Engineer: The site on this bacterial L-2-amino-thiazoline-4-carboxylic acid hydrolase is a helical surface where leucines and valines lie beside glutamines and charged residues. A binder has to cover the greasy parts without leaving polar groups buried and unpaired.

The target sequence is: MTMSVIEQAQIQAQVLVPLVKALQAELGDARANALVRKALGELYRGFGEEFWKAKNEADLGKAVSSAFKTYARDDALAYDVIAQTYDAFAFDVKRCAYAEFYKALGEPELGFLLVCTADFATAEGFGPDVRLTRTQTIMQGADHCDFRYRRDPESSQ

The starting 64-residue minibinder is: MSLFDFLRELAQEDPDKYRRIYDRYLEDFKDFNDGTGDSFSDKYLNSLASPIAVPIFKAFLEEQ

A model of the two together, with the target as the first chain:
């Protein structure tokens, strides 16, 4: 039986949650969270770079939508696509199993640090002309996550 | 490199400082997991978690 993506995330949490809590106890929350954010930022930027190169797809809507099908696998996400074009992919996540899990643990702040922060770092890896905006998340208490990917000529430096 | 190998080598480099954090992590791991398991010997936990956990520990060391 193949393990679902949310089951894999739950197993990862068995290590990552106590690790972050140990660092928080040693350094205080602010410093520990900053270290975690930096390390995961570097890691996920690299994953984004590898994905973008391997996909080799100029259509932004096609490329980004294929990345999110993996995260939505096994009913982990329910989302509504608002726009999918060569230069944009916009969607709203209406239900998120990762948020349900971390909220049930009483740890939505850790869930945001460990899961939701990765989205911006991954997008940075896609390329200098790809921009993600997202102003709210279910993990933080909103009723949806408002993902807006677009191609931005001004960020091509 | 696995999380087990990475943490073991770091604990040897500065045993007083790194052992305290390492032992606290193991205690927290057992508490979170109802006193069962050992992340270092569980190949499945190690393989899923190491790619994320190792960079976090490296960032901690760079701040020291």
């Amino acid at each position: 039986m193949t393990m679902s993506v949310i089951e894999q995330a739950q197993i990862q949490a068995q290590v990552l949650v106590p690790l972050v809590k140990a660092l928080q106890a040693e350094l205080g929350d602010a410093r520990a969270n900053a270290l975690v954010r930096k390390a995961l930022g570097e890691l996920y930027r690299g994953f984004g770079e590898e994905f973008w190169k391997a996909k080799n797809e100029a259509d932004l809507g096609k490329a980004v939508s294929s990345a999110f099908k993996t995260y939505a696998r096994d009913d982990a996400l329910a989302y509504d696509v608002i726009a999918q074009t060569y230069d944009a992919f916009a969607f709203d996540v209406k239900r998120c199993a990762y948020a349900e899990f971390y909220k049930a643990l009483g740890e939505p702040e850790l869930g945001f640090l460990l899961v939701c922060t990765a989205d911006f770092a991954t997008a940075e890896g896609f390329g200098p002309d790809v921009r993600l905006t997202r102003t709210q998340t279910i993990m933080q208490g909103a009723d949806h996550c408002d993902f807006r990917y677009r191609r931005d000529p001004e960020s091509s430096q | 490199m696995s999380l087990f190998d990475f943490l073991r080598e770091l604990a040897q480099e500065d045993p007083d400082k790194y052992r305290r954090i390492y032992d606290r992590y193991l205690e927290d791991f057992k508490d979170f997991n109802d006193g069962t398991g050992d992340s270092f010997s569980d190949k499945y936990l190690n393989s899923l978690a190491s790619p994320i956990a190792v960079p976090i520990f490296k960032a901690f060391l760079e701040e020291q």

Analyst: The binder meets that surface with its second and third helices. All structures, and all verdicts on whether binding rises, falls or holds, are computed rather than measured.

Engineer: Each design is compared with the parent sequence, meaning the best so far. Binder R20 forms a salt bridge with target E26. Which way does binding move with R20G?

Analyst: Neither way, by prediction. Glycine makes no lasting contact and binder I21 leaves target E26, but binder R24 takes over the salt bridge, which probably compensates. The parent sequence stays.

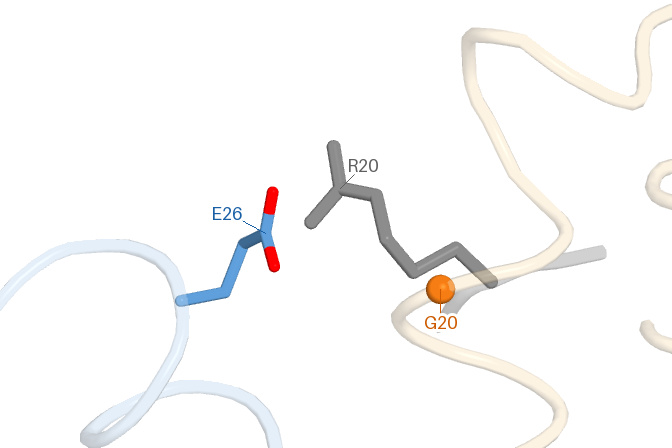
R20G beside target E26, with the old side chain gray, the new one orange and target residues blue, as in every close-up. Each close-up shows one of several predicted models, with close polar atoms joined by dashes; the discussion ignores those that don't recur across predictions.

Engineer: Binder I21 rests against target L23 and E26. Does I21V weaken or strengthen binding?

Analyst: Neither; predicted binding is steady. Valine keeps E26 and loses L23, so that contact seems to add little. The mutation is not kept.

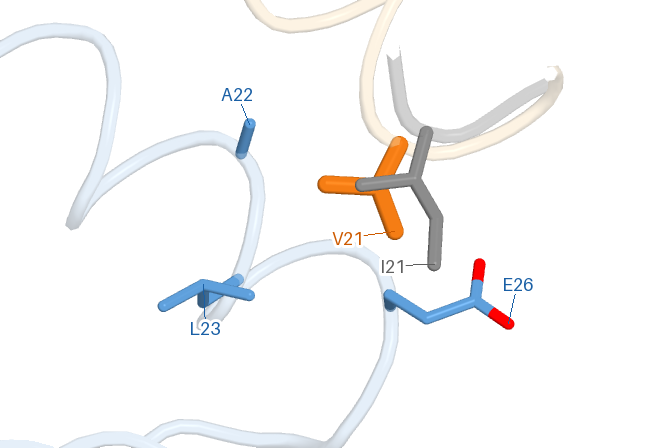
I21V with target A22, L23 and E26.

Engineer: Binder L48 lies against target Q8 and I11, with a backbone hydrogen bond to Q12. What is expected of L48A?

Analyst: Binding is likely impaired, and the binder cannot be placed reliably. Alanine retains the backbone, so the probable cost is the lost side-chain cover over target Q8 and I11.

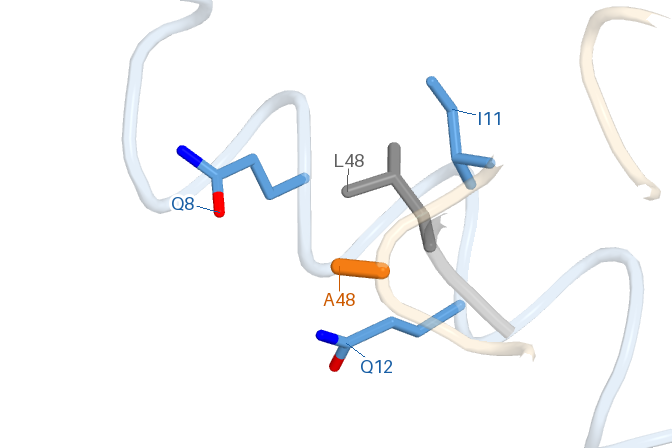
L48A with target Q8, I11 and Q12.

Engineer: Binder F29 covers target Q14, V15 and P18. Should we expect F29S to improve the binder?

Analyst: No, expect a decline. The binding arrangement becomes uncertain. A small hydroxyl side chain presumably cannot replace a ring over nonpolar valine and proline.

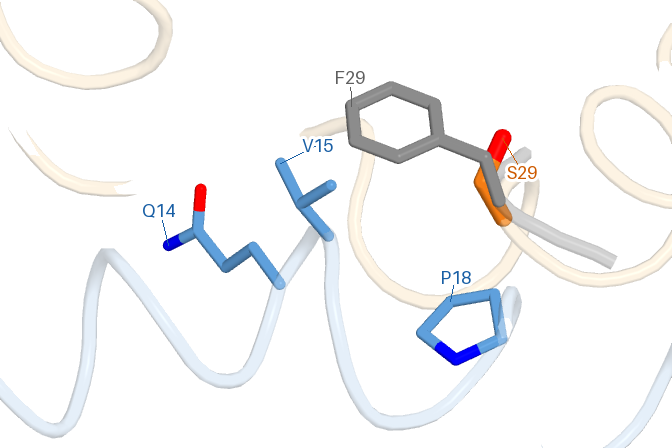
F29S with target Q14, V15 and P18.

Engineer: Binder A49 contacts target V15, P51 grazes target L43, and F57 meets target L19. Which direction does binding take with A49V, P51R and F57H?

Analyst: Sharply downward in the prediction, with no dependable complex. Valine may crowd a tight spot, while arginine and histidine bring polarity near leucines, but their effects cannot be separated.

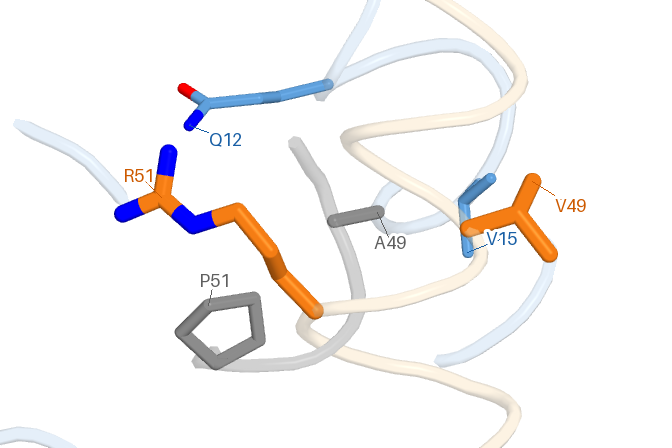
A49V and P51R laid onto the parent's pose, with target Q12 and V15.

Engineer: Binder I21 touches target L23 and E26, and P55 brushes target A39. Do I21R and P55N weaken or strengthen binding?

Analyst: They are predicted to weaken it greatly, leaving the placement unresolved. Position 21 tolerates valine, but a long charged chain may fit poorly beside target L23. Replacing the proline could also reshape the third helix.

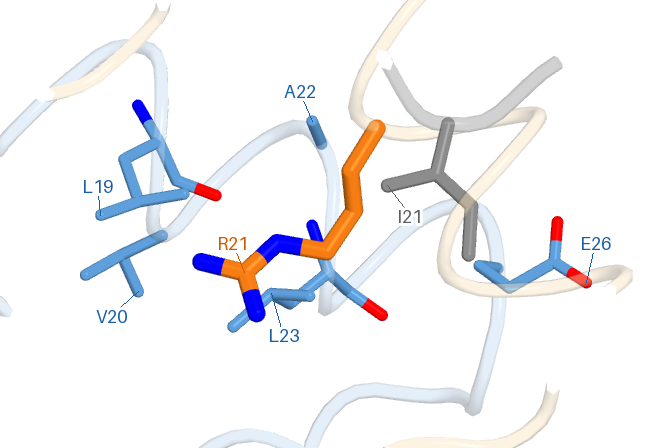
I21R laid onto the parent's pose, with target L19, V20, A22, L23 and E26.

Engineer: Binder F60 spans target L23, L27 and L35. How should F60V compare with the parent sequence?

Analyst: Binding is likely impaired, and no trustworthy arrangement emerges. Shorter reach across the leucines may matter in this parent, or valine, which branches close to the backbone, may suit the helix poorly.

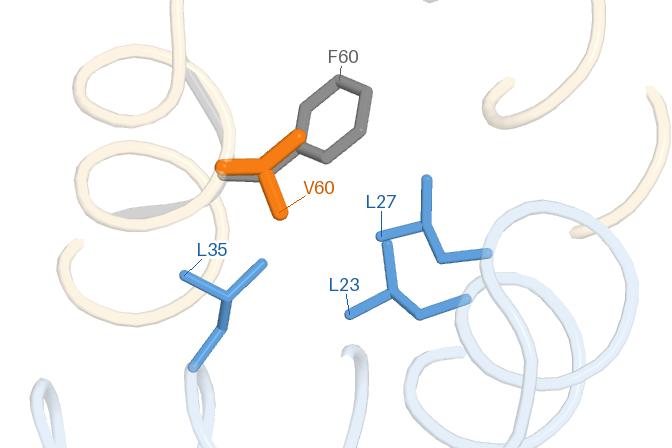
F60V with target L23, L27 and L35.

Engineer: Binder F29 covers target Q14, V15 and P18; L45 meets target I11, Q14 and V15; and I56 sits against target L19, V36 and L40. Should F29D, L45V and I56L bring an improvement?

Analyst: No, expect a decline, with the binder's position in doubt. Aspartate removes the ring, as serine did, and puts charge near nonpolar surface. That could suffice, though the two conservative mutations may contribute.

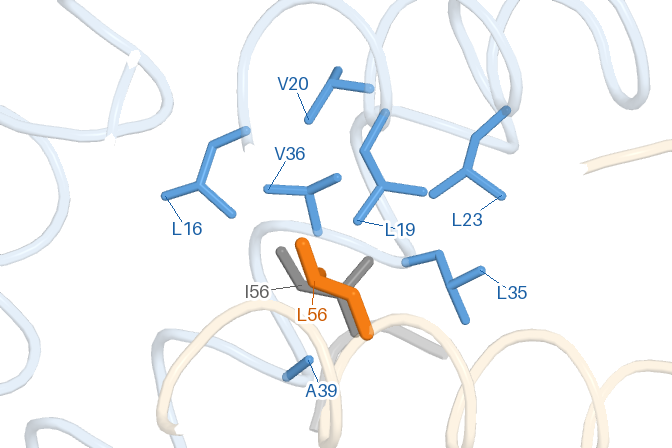
I56L with target L16, L19, V20, L23, L35, V36 and A39.

Engineer: Binder Y25 lies over target P18 and L19. Which way does Y25F move binding?

Analyst: Upward; predicted binding improves. Phenylalanine keeps both contacts and adds target V15. Binder I52 gains target Q12, while binder L45 draws away from target I11. Removing the hydroxyl probably spares the cost of burying a polar group in a greasy patch. This becomes the parent sequence.

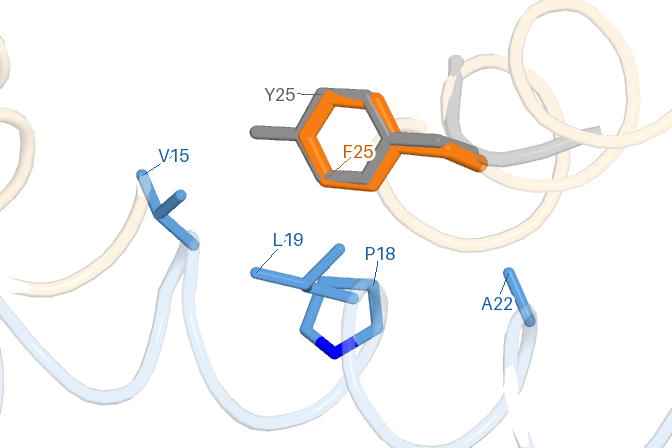
Y25F with target V15, P18, L19 and A22.

Engineer: Binder F40, in a loop, has no lasting target contact. L48 meets target Q8 and I11 and bonds through backbone to Q12. Do F40Y and L48Y weaken or strengthen binding?

Analyst: They strengthen it in the model, and both join the parent sequence. Y48 retains the leucine's contacts and reaches target M3, while Y40 skims target Q14. Binder D28 gains a hydrogen bond to the backbone of target A22, though binder I52 and F57 lose target L43 and L19, respectively. Broader cover at 48 would fit the alanine result, but neither tyrosine is tested alone.

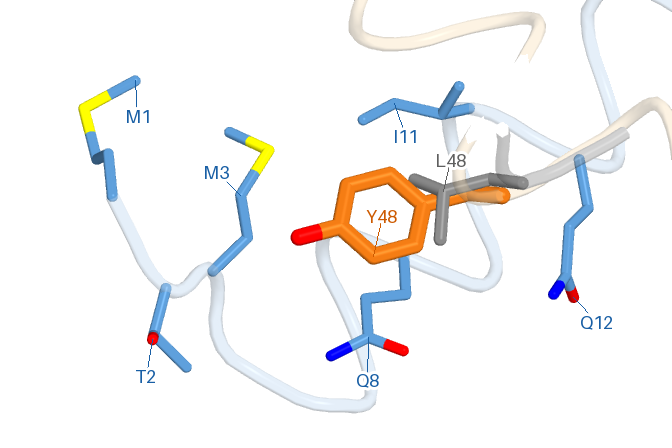
L48Y with target M1, T2, M3, Q8, I11 and Q12.

Engineer: Binder D28 touches target P18 and bonds to the A22 backbone. F32 covers target Q14, V17, P18 and L105, and N33 bonds to target Q14's backbone. What is expected of D28I, F32E and N33K?

Analyst: Binding is likely impaired. I28 meets target P18 and K21, and E32 keeps P18 and forms a salt bridge with K21. But the ring's other contacts and both hydrogen bonds go, and K33 only brushes target Q14. An exposed ion pair apparently cannot repay those combined losses.

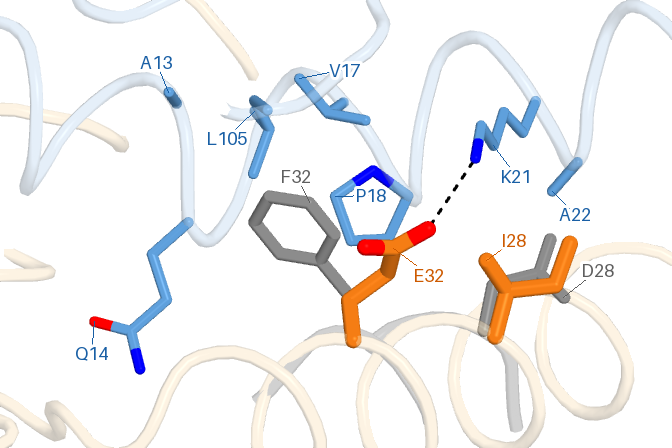
F32E and D28I with target A13, Q14, V17, P18, K21, A22 and L105.

Engineer: Binder F29 sits over target Q14, V15 and P18, and A49 against V15. Should we expect improvement from F29Y and A49D?

Analyst: No, expect a steep decline, without a credible complex. Both add polar groups near target V15. Burying aspartate could be especially costly, but the tyrosine cannot be cleared.

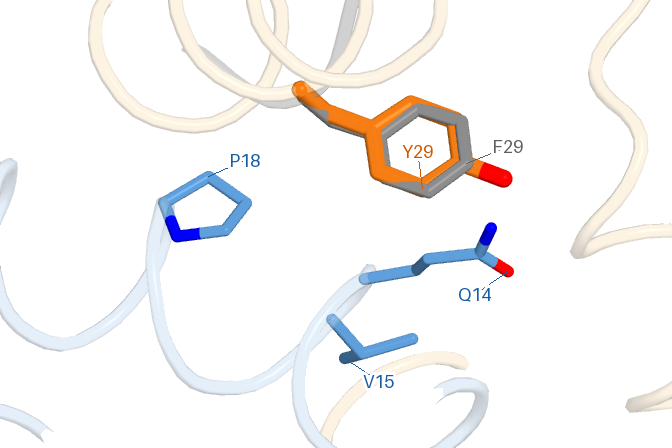
F29Y with target Q14, V15 and P18.

Engineer: Binder D28 contacts target P18 and the A22 backbone, while L45 now only skims target I11, Q14 and V15. Which direction do D28R and L45G take?

Analyst: Steeply downward, by prediction, and the placement is unreliable. Glycine removes nonpolar bulk and may loosen the helix, while arginine could be repelled by target K21. Either might be responsible.

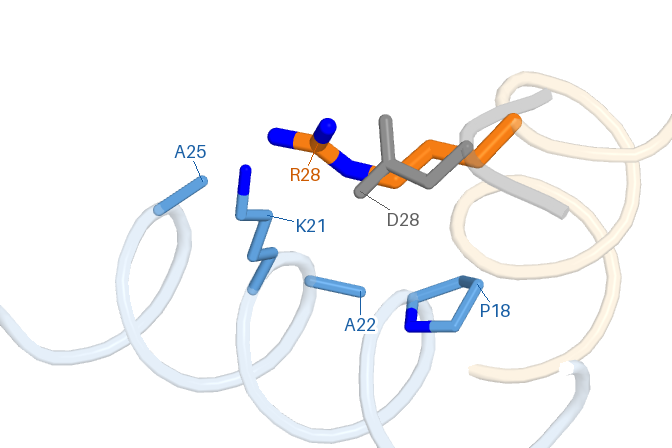
D28R with target P18, K21, A22 and A25.

Engineer: Binder F32 covers target Q14, V17, P18 and L105, and I56 nestles among target L19, V36 and L40. Do F32Y and I56H weaken or strengthen binding?

Analyst: They weaken predicted binding greatly, and no arrangement is convincing. A polar histidine ring seems ill suited to three aliphatic neighbours, although the added hydroxyl at 32 may also cost something.

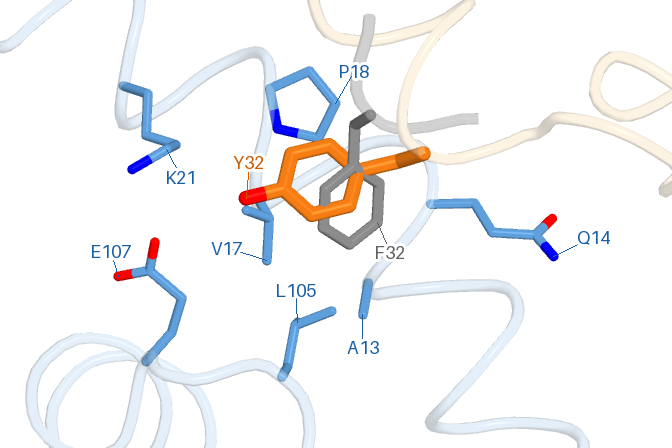
F32Y with target A13, Q14, V17, P18, K21, L105 and E107.

Engineer: Binder S39 grazes target Q14, and F60 contacts target L23, E26, L27 and L35. How should S39R with F60S compare?

Analyst: Likely comparable, so the parent sequence stays. R39 still just grazes Q14, and S60 keeps only L35. Binder I52 regains target L43, while binder I21 loses target A22. The ring at 60 thus appears dispensable here, despite the valine result. The parent and accompanying mutation differ, and the contacts do not resolve the contrast.

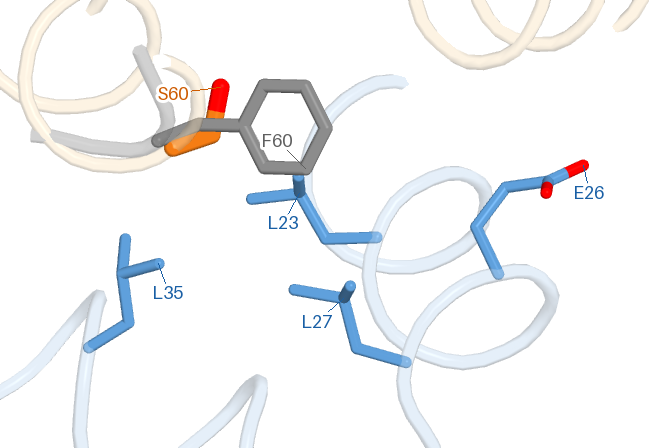
F60S with target L23, E26, L27 and L35.

Engineer: Binder I52 lies against target Q12 and L16. Should we expect I52Q to improve the binder?

Analyst: Yes, improvement is expected. Glutamine keeps both contacts, adds target L40 and L43, and hydrogen-bonds to target Y44. Its methylenes can lie along leucines while its amide finds a partner, which probably explains why polarity suits this spot. It enters the parent sequence.

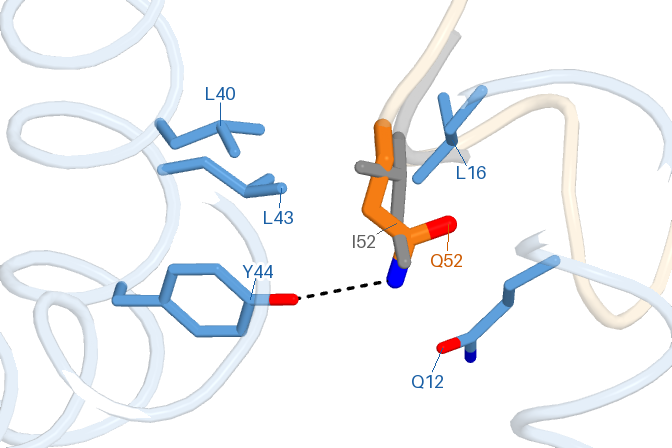
I52Q with target Q12, L16, L40, L43 and Y44.

Engineer: Binder L3, in the first helix, touches target V15. Q52 meets target Q12, L16, L40, L43 and Y44, and I56 meets target L19, V36 and L40. Which way do L3F, Q52N and I56E move binding?

Analyst: Far downward in the prediction, with no reliable placement. Charge in the greasy hollow around 56 is a plausible cause. Asparagine may also fall short of glutamine's partners, and phenylalanine may crowd its neighbours.

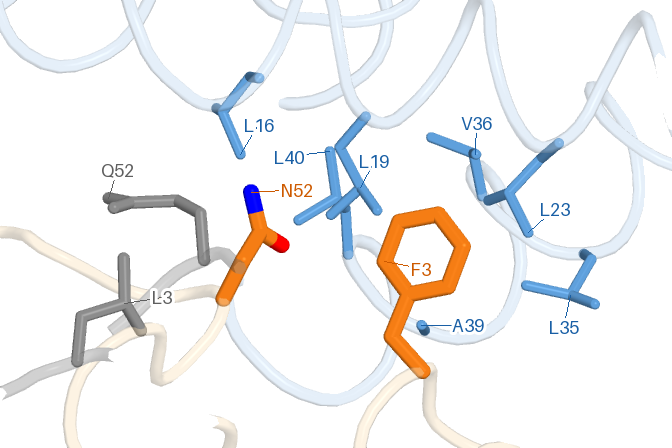
L3F and Q52N laid onto the parent's pose, with target L16, L19, L23, L35, V36, A39 and L40.

Engineer: Binder G35, D38 and Q64 have no lasting target contacts. Do G35R, D38M and Q64D weaken or strengthen binding?

Analyst: They strengthen predicted binding, and all three join the parent sequence. Loop residue M38 lies along target Q10 and Q14, while R35 and D64 stay unengaged. Binder F32 gains target A13 and binder L45 settles against target V15. Binder F29 loses V15, and binder N33 loses its bond to target Q14's backbone. Methionine's added cover is a plausible reason, but indirect effects of the other two remain possible.

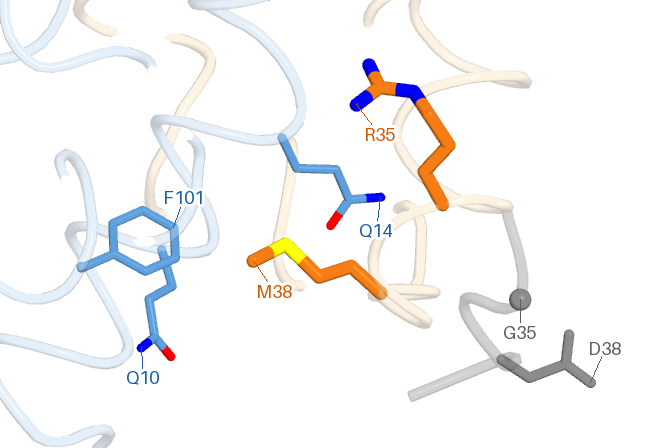
D38M and G35R with target Q10, Q14 and F101, the old binder laid onto the new pose.

Engineer: Binder A49 sits against target V15. What is expected of A49P?

Analyst: Binding is likely severely impaired. Proline makes no lasting contact, and neighbouring binder Y48 loses target M3, Q8 and the backbone bond to Q12. Lacking an amide hydrogen, proline probably distorts the helix and displaces the tyrosine.

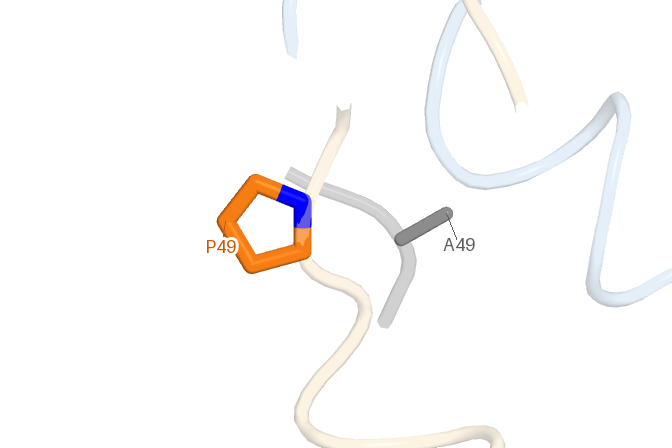
A49P, with the old binder laid onto the new pose and no target residue close enough to draw.

Engineer: Which design is best overall?

Analyst: The one carrying Y25F, G35R, D38M, F40Y, L48Y, I52Q and Q64D. Its predicted binding is far better than the start's, and its interface is modelled with confidence.

Its sequence is: MSLFDFLRELAQEDPDKYRRIYDRFLEDFKDFNDRTGMSYSDKYLNSYASPQAVPIFKAFLEED

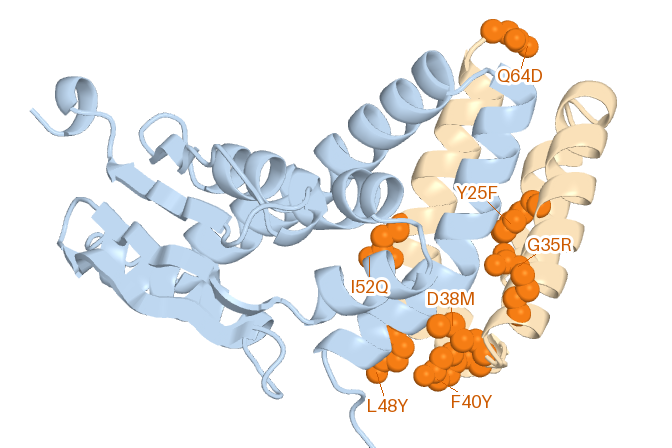
The final complex, with the target pale blue, the binder pale orange and side chains that differ from the start as orange spheres.

Engineer: What does this target want from a binder?

Analyst: The predictions favor nonpolar cover over target V15, P18 and L19, with phenylalanine at binder 25 and 29. They favor a large side chain at binder 48 over target Q8 and I11, and alanine at 49. Glutamine suits binder 52, beside target Q12, L16 and L40, although its bond to target Y44 is not evident in the final complex.

Evidence from combined mutations is less certain. It favors keeping binder F32, L45 and I56, the last among target L19, V36 and L40, and placing binder M38 and Y40 along target Q14. The binder's R20 salt bridge appears replaceable, valine serves at 21, and the need for F60 seems to depend on context.

The predictions argue against shrinking binder 29 or 48, putting proline at 49, and introducing charge at 49 or 56, where it would face greasy surface without a partner.